Designing a minibinder against the ribosomal protein uS15c

A glutamine stands partway along a lysine-rich helix of uS15c, its amide able to both donate and accept hydrogen bonds. Around it, leucines, isoleucines and a valine give the positively charged surface some hydrophobic footing. The target is a small ribosomal subunit protein from the chloroplasts of Pentapetalae, a large group of flowering plants, and the binder is a helical miniprotein of 83 residues.

Target sequence: MYFHPDNMSSAEKLKIELAKVRDEFKMSDSDCGSGRVQVAQLTTKIKHLSSVLHKKDKHSIKGLQAMVQRRKRILKYLRRTDWDSYCLVLSKLGLRDNPNYKH

Starting binder: PSQEEVEEFVRVMRIIAEYFEEEGEPLEELADVLYTVLEIYFPDASDQFKSEFYDLLQAFVSQGDTFDFEAFAEAFLELVQSQ

Predicted complex (target, then binder):
């Protein structure tokens, strides 16, 4: 898609939002992909995709499934290995603790 | 939540459940997706409502190889009416 200054696609708006979320959740200026940044960015992407789910679209549902599962895996990892990041992510993103993540 | 929002959410859940059945995807993952979509559609719903929805999901995904969506949807609508 060509770029035009007067037109910003939803993908370009999402890219800006993801950068803001990365800055909010990074542990340091050098943090490019920590667990808490990844969970926060996945939550943003999940919310964006879910806002357009009123259409029947296999590719959108497949993408949603993949992001939800990846976020779950990272949350399980954080709960096990970095309790402070886990708690911060839940609090800032409004997510609930899942006791099944103990495994 | 308005009746229109509830009806739209049930419609979305049905589309997702049909995808999981058609593709043979795991029911645990279906439950994860449906719960996630609930939190997005009804961010202001009470913790009790969200917990009851989660328990309902777990009851239906634990019953076997298939997810009886129409029975689940009826139970969900009863849960909504109890709010």
């Amino acid at each position: 898609m060509y770029f035009h200054p007067d037109n910003m696609s939803s993908a370009e708006k999402l890219k800006i939002e993801l950068a803001k979320v990365r800055d909010e959740f990074k542990m340091s200026d050098s943090d490019c992909g920590s667990g808490r940044v990844q969970v926060a960015q996945l939550t943003t992407k999940i919310k964006h995709l879910s806002s357009v789910l009123h259409k029947k679209d296999k590719h959108s549902i497949k993408g949603l499934q993949a992001m939800v599962q990846r976020r779950k895996r990272i949350l399980k990892y954080l709960r096990r290995t970095d309790w402070d990041s886990y708690c911060l992510v839940l609090s800032k993103l409004g997510l609930r603790d899942n006791p099944n993540y103990k495994h | 939540p308005s009746q229109e929002e509830v009806e739209e959410f049930v419609r979305v859940m049905r589309i997702i459940a049909e995808y999981f059945e058609e593709e043979g995807e795991p029911l645990e993952e279906l439950a994860d997706v449906l719960y996630t979509v609930l939190e997005i559609y009804f961010p202001d719903a009470s913790d009790q409502f969200k917990s009851e929805f989660y328990d309902l999901l777990q009851a239906f995904v634990s019953q076997g190889d298939t997810f009886d969506f129409e029975a689940f949807a009826e139970a969900f609508l009863e849960l909504v009416q109890s709010q």

All the structures and effects described here come from computation, with nothing measured at the bench.

That glutamine is the target's Gln65, and in the starting model the binder's Phe20, Glu25, Glu29 and Val33 gather around it. The binder's first helix runs past target residues Leu53 to Lys62, while its second crosses Ile46, Ser50 and Val68. Each mutant is compared with the parent sequence, meaning the best design so far, and mutations are always made in the binder.

1. Val12→Trp is predicted to leave binding about where it is. Valine, in the first helix, rests against the target's Leu53, and the much larger indole also reaches His54 and Lys56 in the same loop. Meanwhile the binder's Glu18 loses its salt bridge to Lys56. The wider contact brings no net gain, and the parent sequence stays.

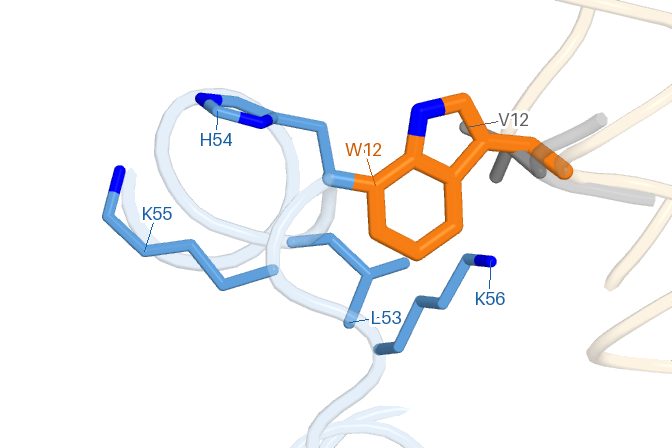
Val12→Trp beside target Leu53, His54, Lys55 and Lys56, with the old side chain in gray, the new one in orange and target residues in blue. The close-ups each come from a single predicted structure, whose polar contacts are dashed; the text counts only contacts that most of the models share.

2. Val33→Ile is predicted to be harmless, though no improvement. Both side chains nestle against the target's Leu64, Gln65 and Val68 from the second helix, so the extra carbon finds no new partner. Elsewhere, binder Val12 eases off Leu53 and binder Glu25 sits less snugly against Gln65. Valine appears to cover this patch well enough, and it remains.

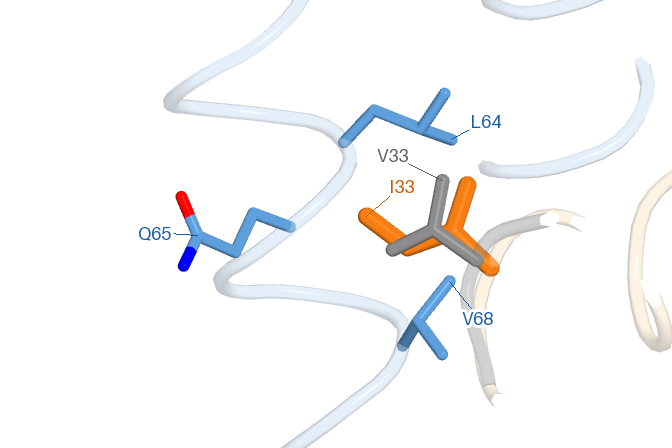
Val33→Ile with the target's Leu64, Gln65 and Val68.

3. Val12→Asn comes out level with the parent sequence in the prediction. The polar asparagine only grazes the target's Leu53 and His54, and the bridge from binder Glu18 to Lys56 again disappears. Since giving up valine's contact costs so little, that contact is probably a minor one. The mutation is not kept.

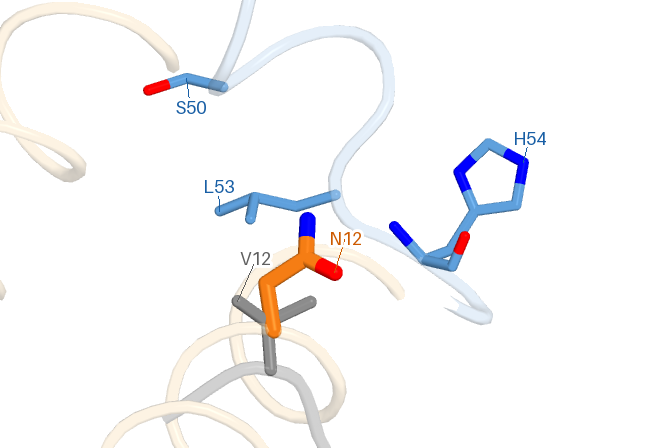
Val12→Asn near the target's Ser50, Leu53 and His54.

4. Glu25→Ile is predicted to diminish binding. From the loop between the first two helices, glutamate lies against the target's Gln65 and hydrogen-bonds to it. Isoleucine keeps the touch without the bond, while binder Val12 gains contact with target His54. The missing bond need not be the cause: a branched, oily residue may simply sit poorly in a loop beside a polar amide. Glu25 stays.

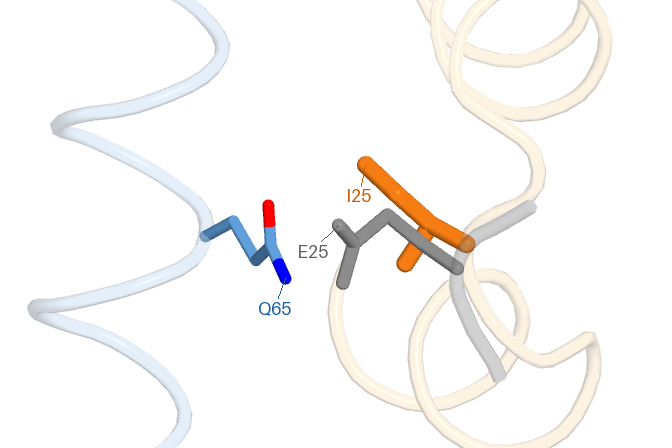
Glu25→Ile next to the target's Gln65.

5. Ile16→Thr makes little difference to predicted binding. Isoleucine reaches from the first helix to the target's Leu53 and Ile61, whereas the smaller, more polar threonine just brushes Ile61. What looks like a useful hydrophobic contact seems to carry little weight, and the parent sequence is unchanged.

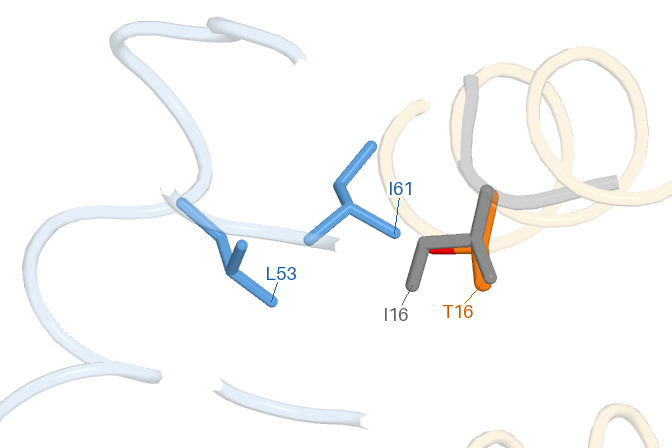
Ile16→Thr with the target's Leu53 and Ile61.

6. Thr36→Arg comes out far behind in the prediction. Threonine sits in the middle of the second helix, against the target's Val68. With arginine there, the model cannot place the binder reliably, so there are no new contacts to interpret. A long, positive side chain plausibly has no room at this close approach, and the nearby target residues Lys47 and Arg71 could repel it. The mutation is dropped.

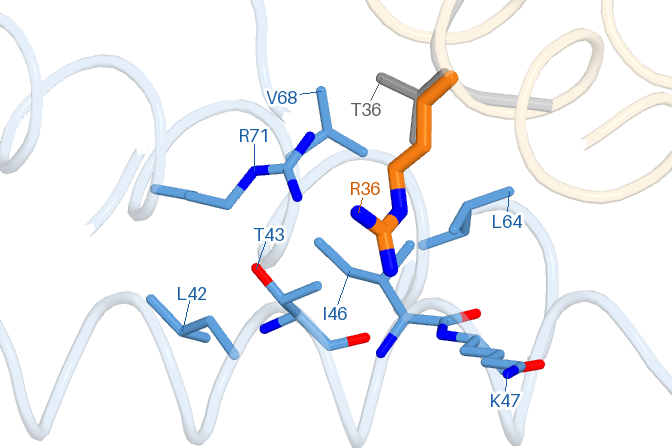
Thr36→Arg laid onto the parent's pose, among target residues including Ile46, Lys47, Leu64, Val68 and Arg71.

7. With Ile16→Val, predicted binding holds steady. The shorter side chain lets go of the target's Ile61 and only skims Leu53. Together with the threonine mutant, this suggests that position 16 tolerates a smaller residue, polar or not, without profiting from it. Isoleucine remains.

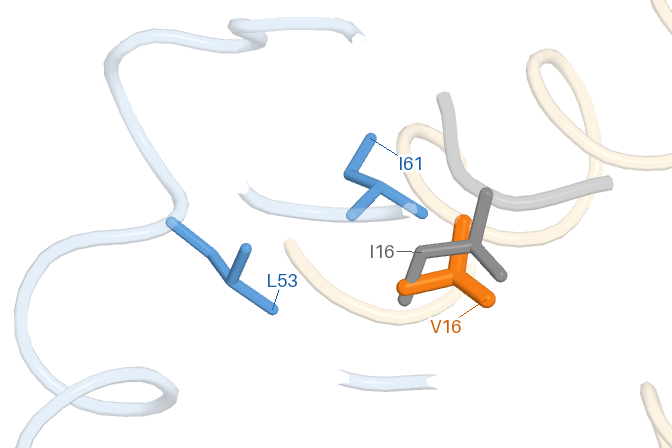
Ile16→Val alongside the target's Leu53 and Ile61.

8. Glu8→Asn is predicted to be neutral. Early in the first helix, glutamate has only a glancing contact with the target's His54, and asparagine has no lasting contact at all. The charge is probably too peripheral to matter, and the parent sequence carries on.

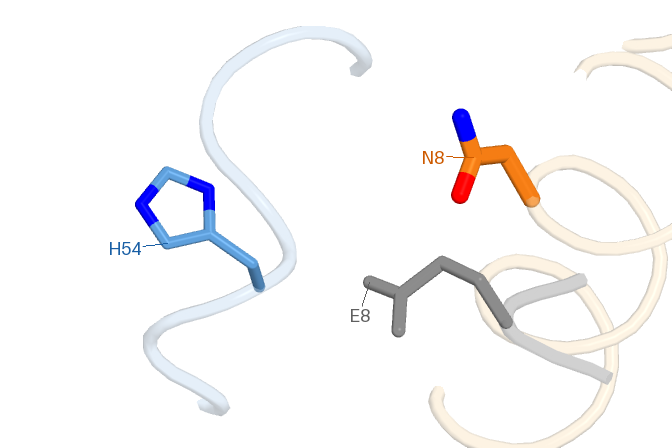
Glu8→Asn near the target's His54.

9. Ile40→Lys is predicted to be harmful. Isoleucine, late in the second helix, lies against the target's Ile46, Lys47 and Ser50, while lysine shifts over to target Ser50 and Ser51. In the binder's third helix, Ser51 and Tyr54 gain hydrogen bonds to target Arg96 and Asn98 respectively, but the salt bridges from binder Glu18 to Lys56 and binder Asp47 to Arg96 break. Trading hydrophobic contact for a positive charge near Lys47 is the likely problem, and Ile40 stays.

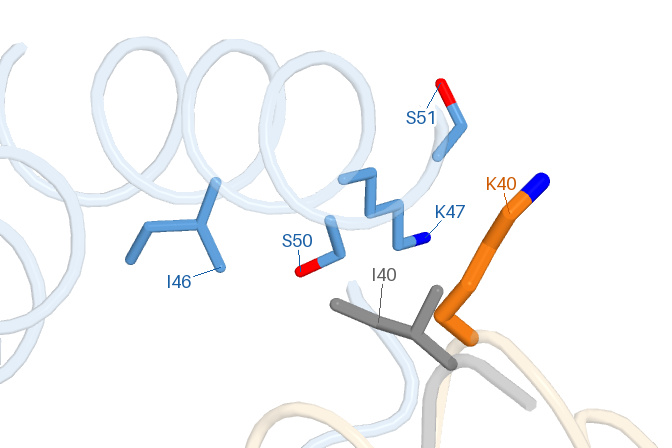
Ile40→Lys with the target's Ile46, Lys47, Ser50 and Ser51.

10. Tyr41→His is predicted to boost binding. Tyrosine hardly meets the target's Ser50, but the smaller imidazole hydrogen-bonds to it and rests against target Ser51. Other second-helix residues make new contacts too: Thr36 with the target's Ile46, Val37 with Ser50 and Glu39 with Leu95. The first helix gives some ground, as Val12 leaves target Leu53 and both Ile15 and Glu18 lose hold of Lys56. A compact polar ring seems to suit the serines and let the second helix settle closer. This mutant becomes the parent sequence.

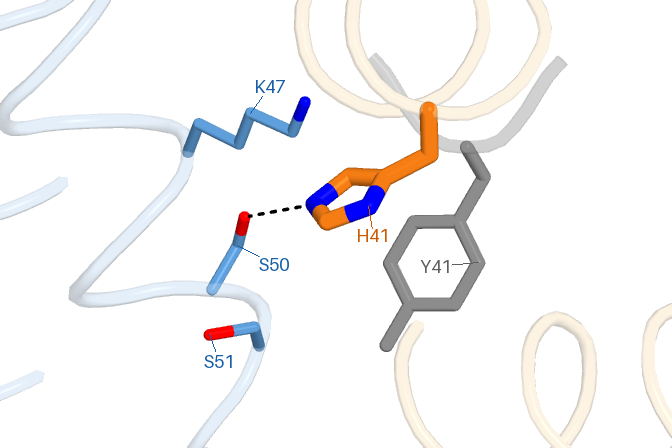
Tyr41→His by the target's Lys47, Ser50 and Ser51, with the old binder laid onto the new pose.

11. Ser51→Asn neither helps nor hurts in the prediction. The binder's serine, in the third helix, is at the limit of contact with the target's Arg96, and asparagine reaches far enough to hydrogen-bond to it. Binder Tyr35 also bonds to Arg96, while a backbone hydrogen bond between binder Asp47 and that arginine is lost. The exchange apparently evens out, and the mutation is not carried forward.

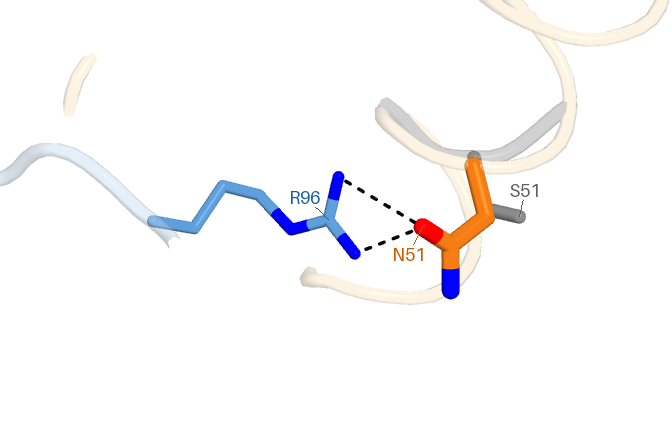
Binder mutation Ser51→Asn beside the target's Arg96.

12. Asp32→Asn is predicted to be harmless but brings no gain. From the second helix, aspartate forms a salt bridge with the target's Lys72 and hydrogen bonds with Gln69 and Asn100. Neutral asparagine merely skims Val68 and Lys72, and the binder also loses the links from Glu28 to Lys72 and Glu25 to Gln65. New contacts may compensate: binder Glu29 bonds to Gln69, Arg11 bonds to the backbone of Leu53, and Val12 meets Ser50. Exposed polar contacts are often worth less than they look, since water competes for them. Asp32 remains.

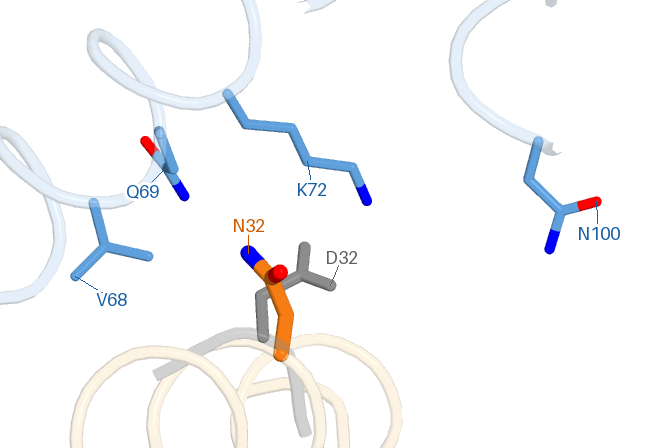
Asp32→Asn with the target's Val68, Gln69, Lys72 and Asn100.

13. Val12→Leu comes out ahead in the prediction. In the His41 parent, valine only brushes the target's Ser50 and Leu53, and the longer leucine makes firm contact with Leu53. Along the same helix, Ile15 moves from target His54 to Lys56, Glu22 gains a salt bridge with Lys56, and Ile16 leaves Leu53. Leucine may offer hydrophobic reach without tryptophan's bulk, and it favors helices more than valine does, although tryptophan and asparagine were tried in a different parent. Leu12 joins His41 in the parent sequence.

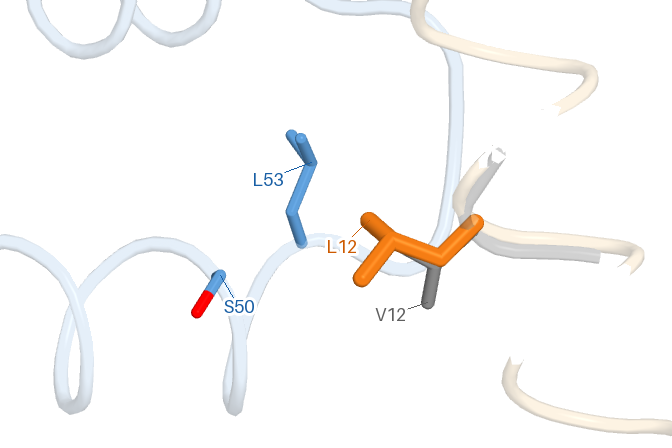
Val12→Leu near the target's Ser50 and Leu53.

14. Ile15→Glu is predicted to diminish binding. Isoleucine lies along the target's Lys55 and Lys56, and glutamate keeps only Lys56, forming a salt bridge with it. Binder Glu22 gives up that lysine and pairs with Lys58 instead, while binder Ile16 trades Leu64 for Ile61 and Ile40 gains Ser50. Lys56 thus merely changes partners, and the lysines' long carbon stems probably lose useful hydrophobic cover. Ile15 is retained.

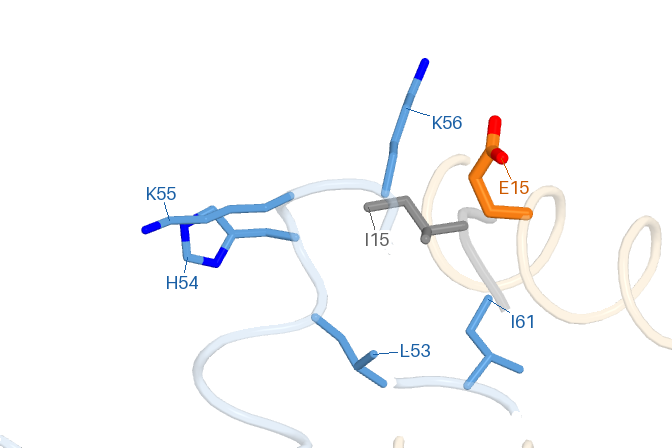
Ile15→Glu among the target's Leu53, His54, Lys55, Lys56 and Ile61.

15. Glu25→Asp falls behind the parent sequence in the prediction. Aspartate has the same charge but is one carbon shorter, so it scarcely reaches the target's Gln65 and makes no hydrogen bond. Farther off, binder Tyr54 loses contact with target Pro99. Charge alone evidently does not replace glutamate, and the shorter side chain may fit this loop awkwardly. The mutation is discarded.

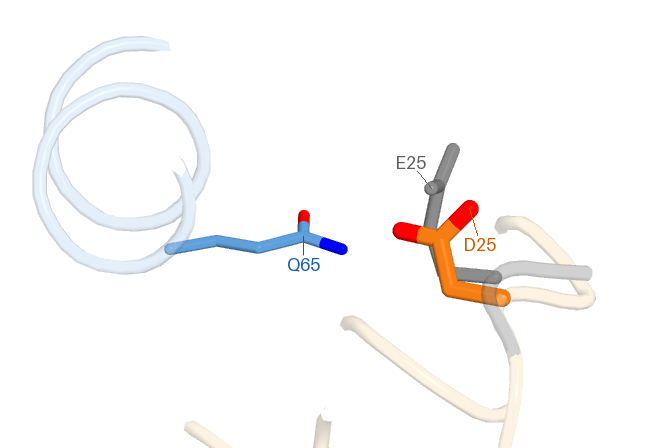
Glu25→Asp beside the target's Gln65.

16. Glu25→Gly leaves predicted binding essentially unchanged. Glycine has no side chain and makes no lasting contact with the target, so the hydrogen bond to Gln65 is dispensable. Its loss therefore cannot by itself explain the isoleucine and aspartate results. Glycine's flexibility may suit the loop in a way that they do not, though the contacts leave this unsettled. The parent sequence keeps Glu25.

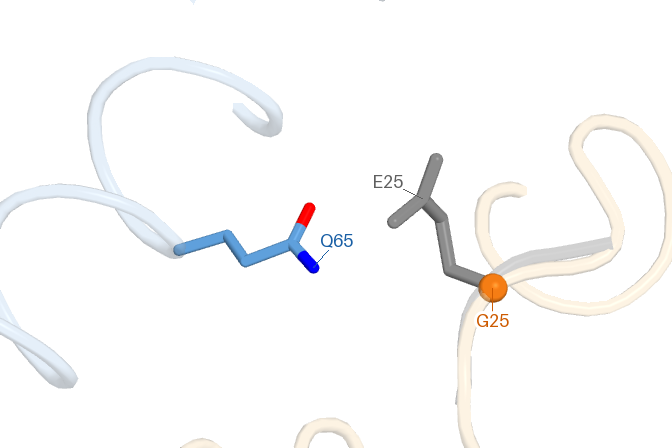
Glu25→Gly next to the target's Gln65.

The best design overall carries Tyr41→His and Val12→Leu. It comes out ahead of the starting binder in the prediction, and its interface is modelled with confidence.

Final binder: PSQEEVEEFVRLMRIIAEYFEEEGEPLEELADVLYTVLEIHFPDASDQFKSEFYDLLQAFVSQGDTFDFEAFAEAFLELVQSQ

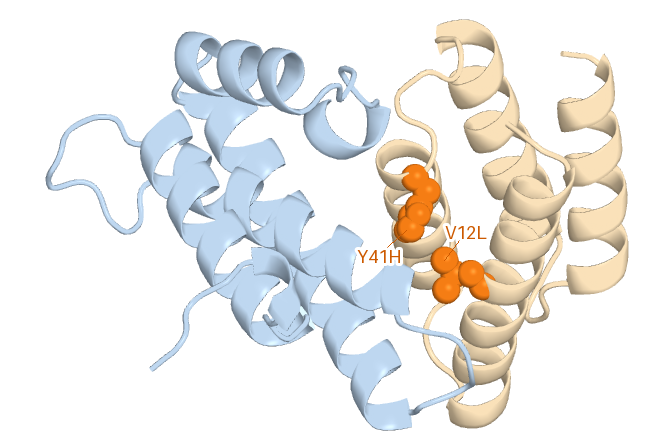
The whole final complex, with the target in pale blue, the binder in pale orange and the side chains that differ from the start as orange spheres.

For this target, the predictions favor a second helix that fits closely, with valine or isoleucine at 33 against the target's Leu64 and Val68, compact Thr36 against Ile46 and Val68, hydrophobic Ile40 by Ile46 and Lys47, and His41 hydrogen-bonding to Ser50. On the first helix, they favor Leu12 against the target's Leu53 and Ile15 along Lys55 and Lys56. Acidic binder residues pair with the target's Lys56, Lys58 and Lys72, although the charge at 32 can be spared, and binder positions 8, 16 and 51 tolerate the changes tried.

Loop position 25 does best in the predictions with glutamate or glycine, and worse with isoleucine or aspartate. The other things to avoid are glutamate in place of Ile15, even with lysines so close, and a long positive side chain in the contact face of the second helix, whether lysine at 40 or, above all, arginine at 36.